Side-chain replacements in a minibinder against a STAS domain protein

The target is a STAS domain-containing protein from Streptomyces.

Target sequence: MLISHVFEDRVLHVTLLRDLDVAGRAAAALHIETLLSAHCPRHVRIQLPTTDPSPASLSVLARARRLCEGLGVPLSVVGPVRIGPRARPAAA

Starting binder: SPEKRMELAILLKAFPKFVKAFTEQLKALAEAGEEEGYRKTAKEFARDVEGATDEIRDKIRAIEAEEQ

Predicted complex (target, then binder):
């Protein structure tokens, strides 16, 4: 499973479950296209799994954006959930 | 927003790596004489650069709109 989604309030929220490689690029892009066709959202949000996305992940984002532009649907890219080294509980 | 600024930084950091990956692939295809592979990869590069550049531009504009 490369992506998951939630559709709520006419917003399609897509989560990349892991950073993609070339092998997963086409499948992820096709899955997003299928979700667009199925839900006809007013807005799309794509959440990245990392702050350092691979070229394949960026390609999927770029392709999804072009599809949304063709449909007249705004797309936003959202960063990963904060779980990184910025958390400093040990320093306390 | 700090969130939008972080998202822009992610895209800006990823963009050179993305360009380098395509450039290295194109160089290898050219050296191997893979003419059709080179043409296909160059087309993918142009398409994906356009989408990525547009996303970066939109994120910048969204941040500017928040500051006004």
């Amino acid at each position: 499973m490369l992506i998951s989604h939630v559709f709520e309030d006419r917003v399609l929220h897509v989560t990349l479950l892991r950073d993609l490689d070339v092998a997963g690029r086409a499948a992820a892009a096709l899955h997003i296209e299928t979700l667009l066709s199925a839900h006809c959202p007013r807005h799309v949000r794509i959440q990245l799994p990392t702050t350092d996305p691979s070229p394949a992940s960026l390609s999927v984002l770029a392709r999804a954006r072009r599809l949304c532009e063709g449909l007249g649907v705004p797309l936003s890219v959202v960063g990963p959930v904060r779980i990184g080294p910025r958390a400093r509980p040990a320093a306390a | 927003s700090p969130e939008k600024r972080m998202e822009l930084a992610i895209l800006l950091k990823a963009f050179p790596k993305f360009v380098k990956a395509f450039t290295e692939q194109l160089k290898a295809l050219a050296e191997a004489g893979e003419e059709e592979g080179y043409r296909k990869t160059a087309k993918e590069f142009a398409r994906d650069v356009e989408g990525a550049t547009d996303e970066i531009r939109d994120k910048i504009r969204a941040i500017e709109a928040e500051e006004q």

All structures and binding changes here are computed predictions, not measurements.

Problem: Binder Arg47, in the second helix, lies against the target's Arg66. Explain what Arg47→Asp does to binding.

Solution: It greatly enhances predicted binding. Asp47 keeps the contact and forms a salt bridge with Arg66, probably turning repulsion into attraction. This variant becomes the parent, the best design so far, on which the next round builds.

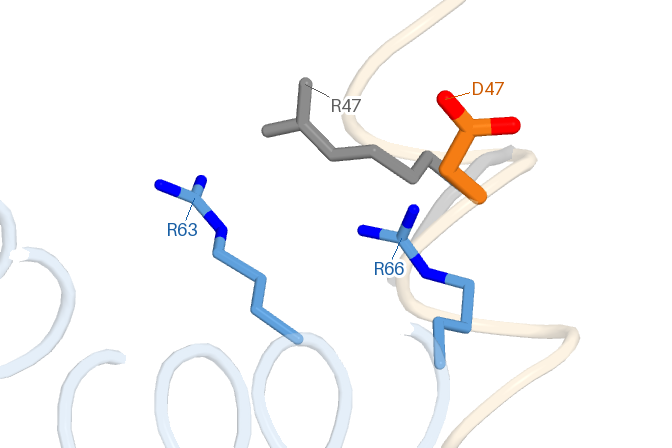
Arg47→Asp beside target Arg63 and Arg66, with the old side chain gray, the new one orange and target residues blue. The close-ups each come from a single predicted structure, whose polar contacts are dashed; only those that persist from model to model count as bonds in the text.

Problem: In the binder's first helix, Phe18 rests on target Pro55, Leu58 and Ser59, and Phe22 grazes target Arg25. Binder Asp54 touches target Arg65, near Glu69. What are Phe18→Leu, Phe22→Tyr and Asp54→Gly together likely to do to binding?

Solution: Likely enhance it, and all three join the parent. Leu18 still meets Pro55 and Leu58, Tyr22 brushes target Arg25, Ser59 and Arg63, and Gly54 just reaches Arg65. Removing an acid near Glu69 may help, although binder Glu50 now approaches that residue, and no single replacement can take the credit.

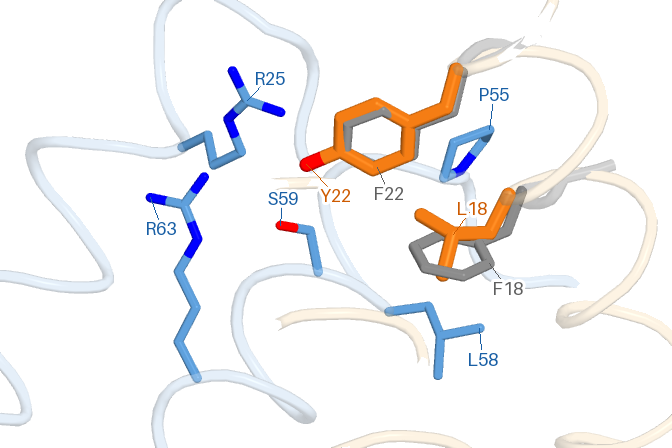
Phe18→Leu and Phe22→Tyr with target Arg25, Pro55, Leu58, Ser59 and Arg63.

Problem: Binder Glu7 touches target Val78 and hydrogen-bonds to the backbone of Gly79. Say we introduce Glu7→Gly. Gain, loss, or no real change in binding?

Solution: A large predicted loss, so the parent stays. Gly7 makes no lasting contact, and binder Glu55 loses its hydrogen bond to target Val77, though binder Lys13 now leans on target Asp52. Glu7 probably secures this strand of the target.

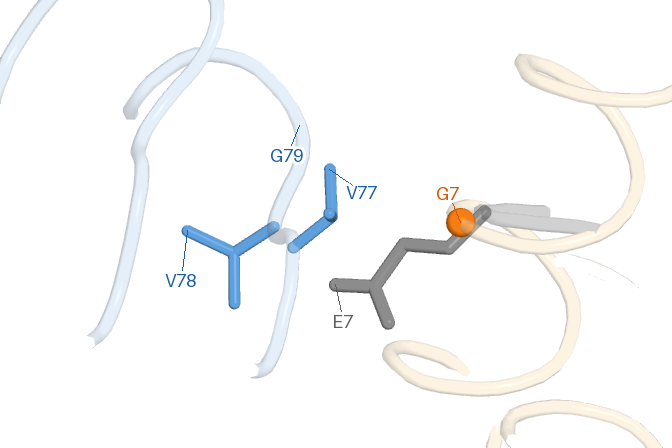
Glu7→Gly beside target Val77, Val78 and Gly79.

Problem: Binder Ala14 touches target Pro53, binder Lys17 bonds to that proline's backbone and pairs with Asp52, and binder Tyr22 skims the target. Assume Ala14→Met, Lys17→Tyr and Tyr22→Trp are introduced. Is binding predicted to drop?

Solution: Yes, sharply, and none is kept. No reliable bound arrangement emerges, so new contacts are unknown. The lost salt bridge or the added bulk could be responsible.

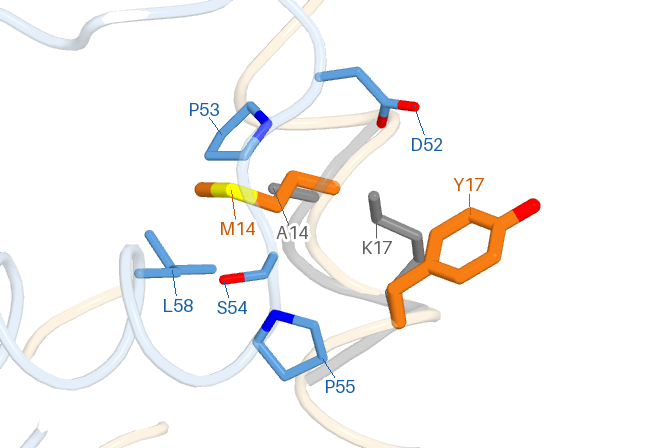
Lys17→Tyr and Ala14→Met, overlaid on the parent's pose, near target Asp52, Pro53 and Pro55.

Problem: Binder Tyr22 only brushes target Arg25, Ser59 and Arg63. Explain what Tyr22→Val does to binding.

Solution: It severely impairs modelled binding and leaves the binder's placement uncertain, so Tyr22 stays. Such faint contacts do not explain so large an effect.

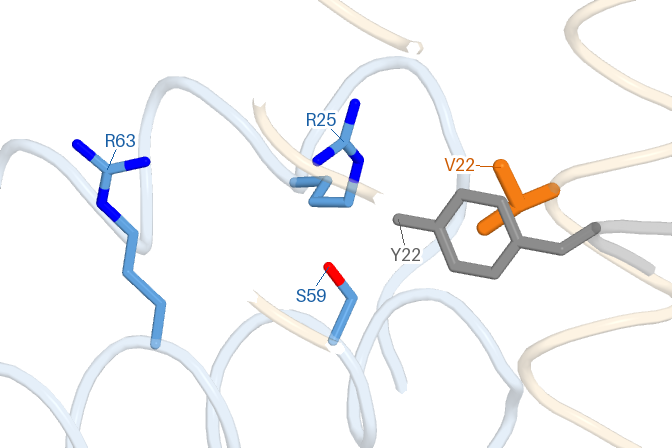
Tyr22→Val with target Arg25, Ser59 and Arg63.

Problem: Binder Ile10 sits against Thr51 and Pro53 in a target loop. What's Ile10→Gln likely to do to binding?

Solution: Likely diminish it greatly, with no dependable docking. Polar glutamine presumably suits this patch less well than hydrophobic isoleucine, which is retained.

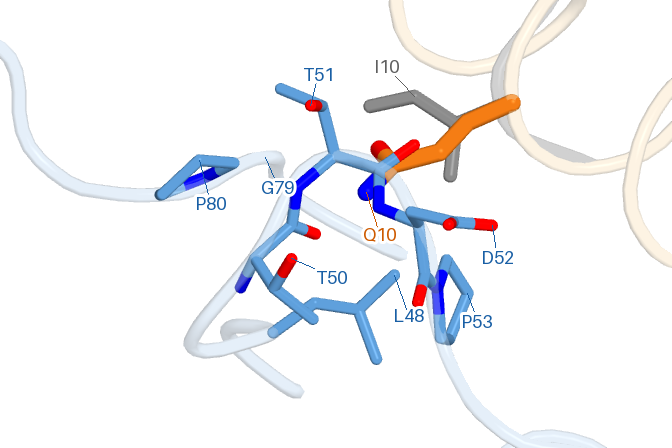
Ile10→Gln, overlaid on the parent's pose, near target Leu48, Thr51, Pro53 and Pro80.

Problem: Binder Lys13 just reaches target Asp52. Say we make Lys13→His. Gain, loss, or no real change?

Solution: A large predicted loss, with an uncertain complex, so the parent stands. Mostly neutral histidine may forfeit attraction to Asp52, though the slight contact is thin evidence.

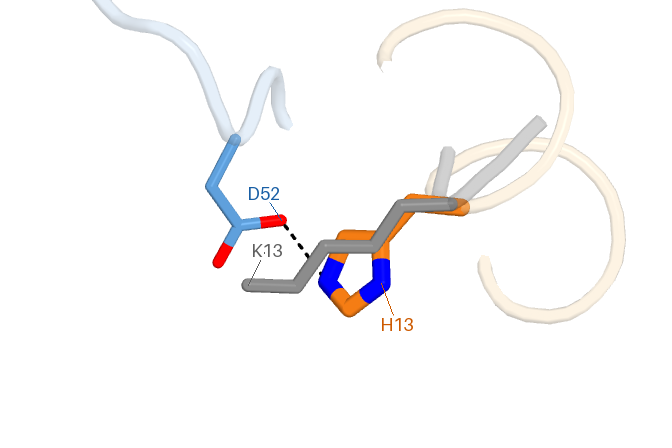
Lys13→His beside target Asp52.

Problem: Binder Asp48 hydrogen-bonds to Ser59 and forms a salt bridge with Arg63 on the target's helix. Assume Asp48→Trp is introduced. Is binding predicted to drop?

Solution: Yes, steeply, and Asp48 stays. The variant cannot be placed reliably, plausibly because a bulky, uncharged ring cannot reproduce those polar pairings.

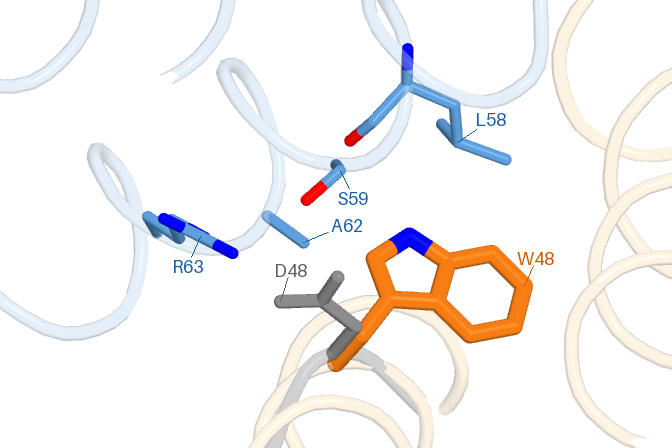
Asp48→Trp, overlaid on the parent's pose, near target Ser59, Ala62 and Arg63.

Problem: Binder Leu11 touches target Val77, and binder Gly51 skims target Ala62, Arg65 and Arg66. Binder Glu55 pairs with Arg65 and lies against Val77, hydrogen-bonding to its backbone. Explain what Leu11→Glu, Gly51→Ser and Glu55→Trp do together.

Solution: They strongly impair predicted binding, give no trustworthy arrangement and are dropped. A charge beside Val77 or crowding from the larger side chains could be to blame, but this round cannot separate them.

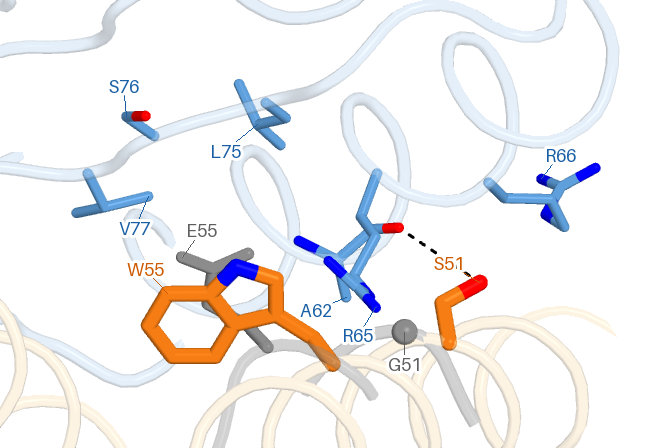
Glu55→Trp and Gly51→Ser with target Ala62, Arg65, Arg66 and Val77.

Problem: Binder Lys13 still grazes target Asp52. What's Lys13→Ile likely to do to binding?

Solution: Likely diminish it greatly, leaving the docking unresolved, so lysine remains. Histidine and isoleucine differ in shape yet fare alike, suggesting that the positive charge matters.

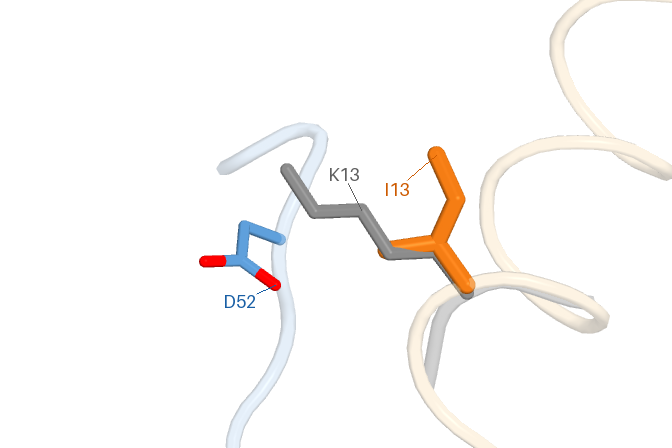
Lys13→Ile beside target Asp52.

Problem: Binder Lys59 hydrogen-bonds to the backbone of target Val77. Say we put in Lys59→Ala. Gain, loss, or no real change?

Solution: A large computed loss, without a settled binding mode, and Lys59 is kept. Alanine's side chain cannot donate that bond, which probably helps tether the target strand.

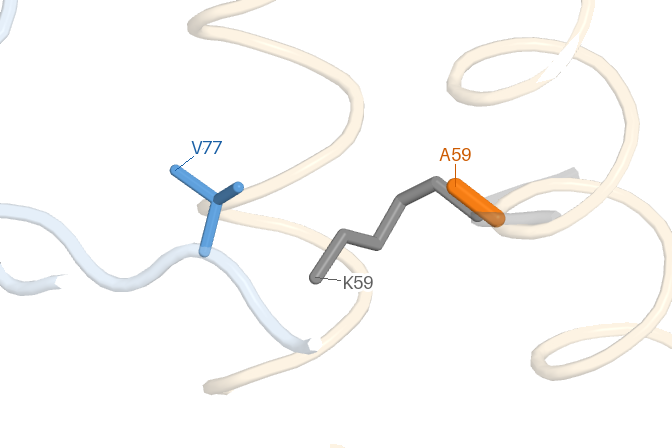
Lys59→Ala beside target Val77.

Problem: Binder Gly51 lightly contacts target Ala62, Arg65 and Arg66. Assume Gly51→Asp is introduced. Is binding predicted to drop?

Solution: Yes, by a wide margin, and the placement becomes doubtful, so Gly51 stays. Despite the nearby arginines, the target helix may pass too close to admit a side chain.

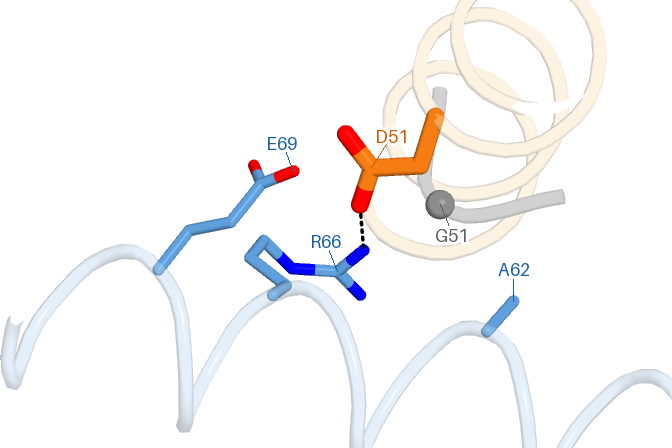
Gly51→Asp with target Ala62, Arg66 and Glu69.

Problem: Binder Gly54 brushes target Arg65. Explain what Gly54→Glu does to binding.

Solution: It greatly impairs expected binding and yields no reliable complex, so glycine stays. Glutamate may be repelled by target Glu69, which also lies near the starting design's Asp54.

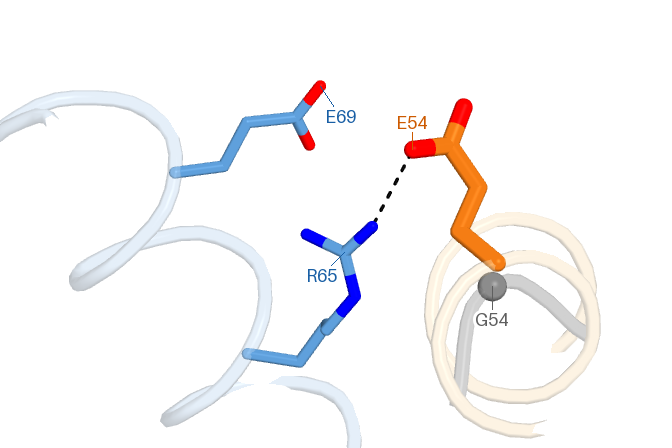
Gly54→Glu with target Arg65 and Glu69.

Problem: Binder Asp58 forms a salt bridge with target Arg65. What's Asp58→Trp likely to do to binding?

Solution: Likely diminish it severely, and the parent is unchanged. The new contacts are uncertain, but losing the charge pair is a plausible cause.

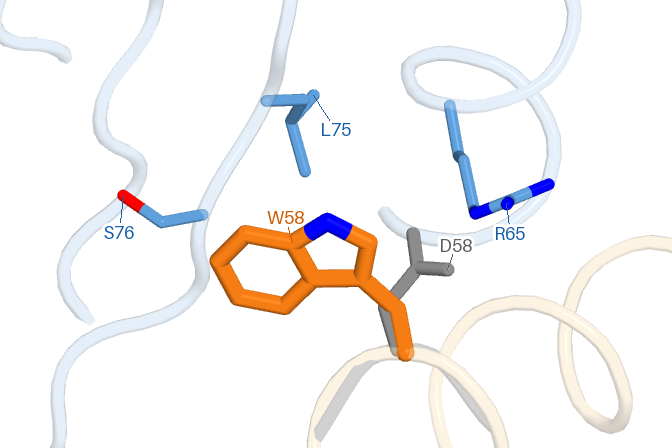
Asp58→Trp, overlaid on the parent's pose, near target Arg65, Leu75 and Ser76.

Problem: Binder Glu55 has a salt bridge to target Arg65, and both touches target Val77 and hydrogen-bonds to its backbone. Say we introduce Glu55→Leu. Gain, loss, or no real change?

Solution: A large predicted gain, making this the new parent. Leu55 nestles against target Leu61, Arg65 and Val77, while binder Ala14 loses touch with target Pro53. Hydrophobic packing between the target's helix and strand apparently outweighs the polar bonds given up.

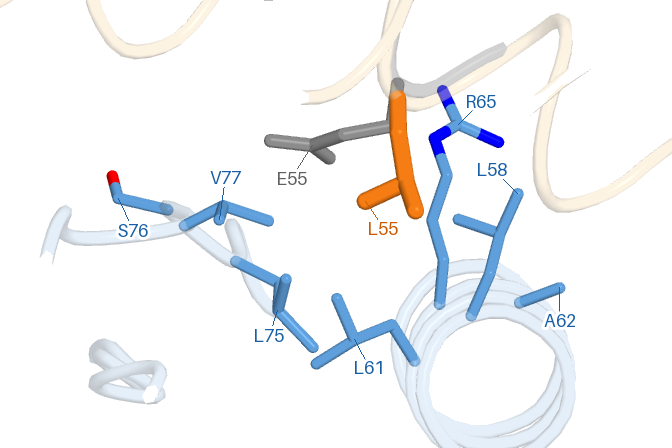
Glu55→Leu among target Leu58, Leu61, Arg65, Leu75 and Val77.

Problem: Binder Glu24, Phe45 and Glu67 have no consistent contact with the target. Assume Glu24→Asp, Phe45→Met and Glu67→Leu are introduced. Is binding predicted to drop?

Solution: No, it is predicted to stay about level, probably because the new residues also stay off the target. Binder Ala14 regains target Pro53, and binder Asp48 slips off target Ala62. The replacements are not carried forward.

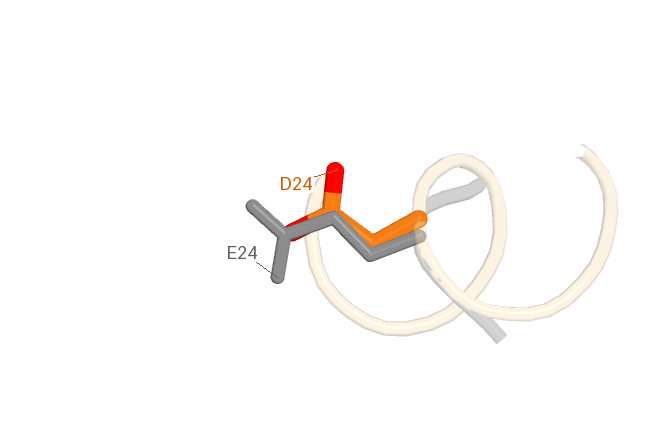
Glu24→Asp, with no target residue near enough to show.

The best design overall carries Phe18→Leu, Phe22→Tyr, Arg47→Asp, Asp54→Gly and Glu55→Leu. It is predicted to bind far better than the start, through a confidently modelled interface.

Final binder: SPEKRMELAILLKAFPKLVKAYTEQLKALAEAGEEEGYRKTAKEFADDVEGATGLIRDKIRAIEAEEQ

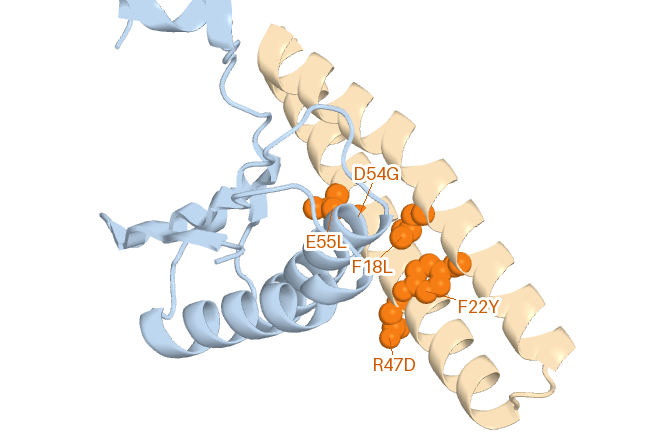
The final complex, with the target pale blue, the binder pale orange and side chains that differ from the start as orange spheres.

The predictions favor acids at binder positions 47, 48 and 58, facing target Arg66, Arg63 and Arg65 respectively. They favor hydrophobic side chains at position 55, against target Leu61 and Val77, and at position 10, against target Thr51 and Pro53, while binder Leu18 covers target Pro55 and Leu58. Binder Glu7 and Lys59 supply hydrogen bonds to the target backbone, and binder Lys13 and Lys17 face target Asp52, although positions 17 and 18 are never varied alone.

They disfavor a positive charge at binder position 47, acids in place of the glycines at 51 and 54, tryptophan at 48 or 58, and valine in place of the aromatic ring at 22. Even lightly touching positions are not safe to treat as free.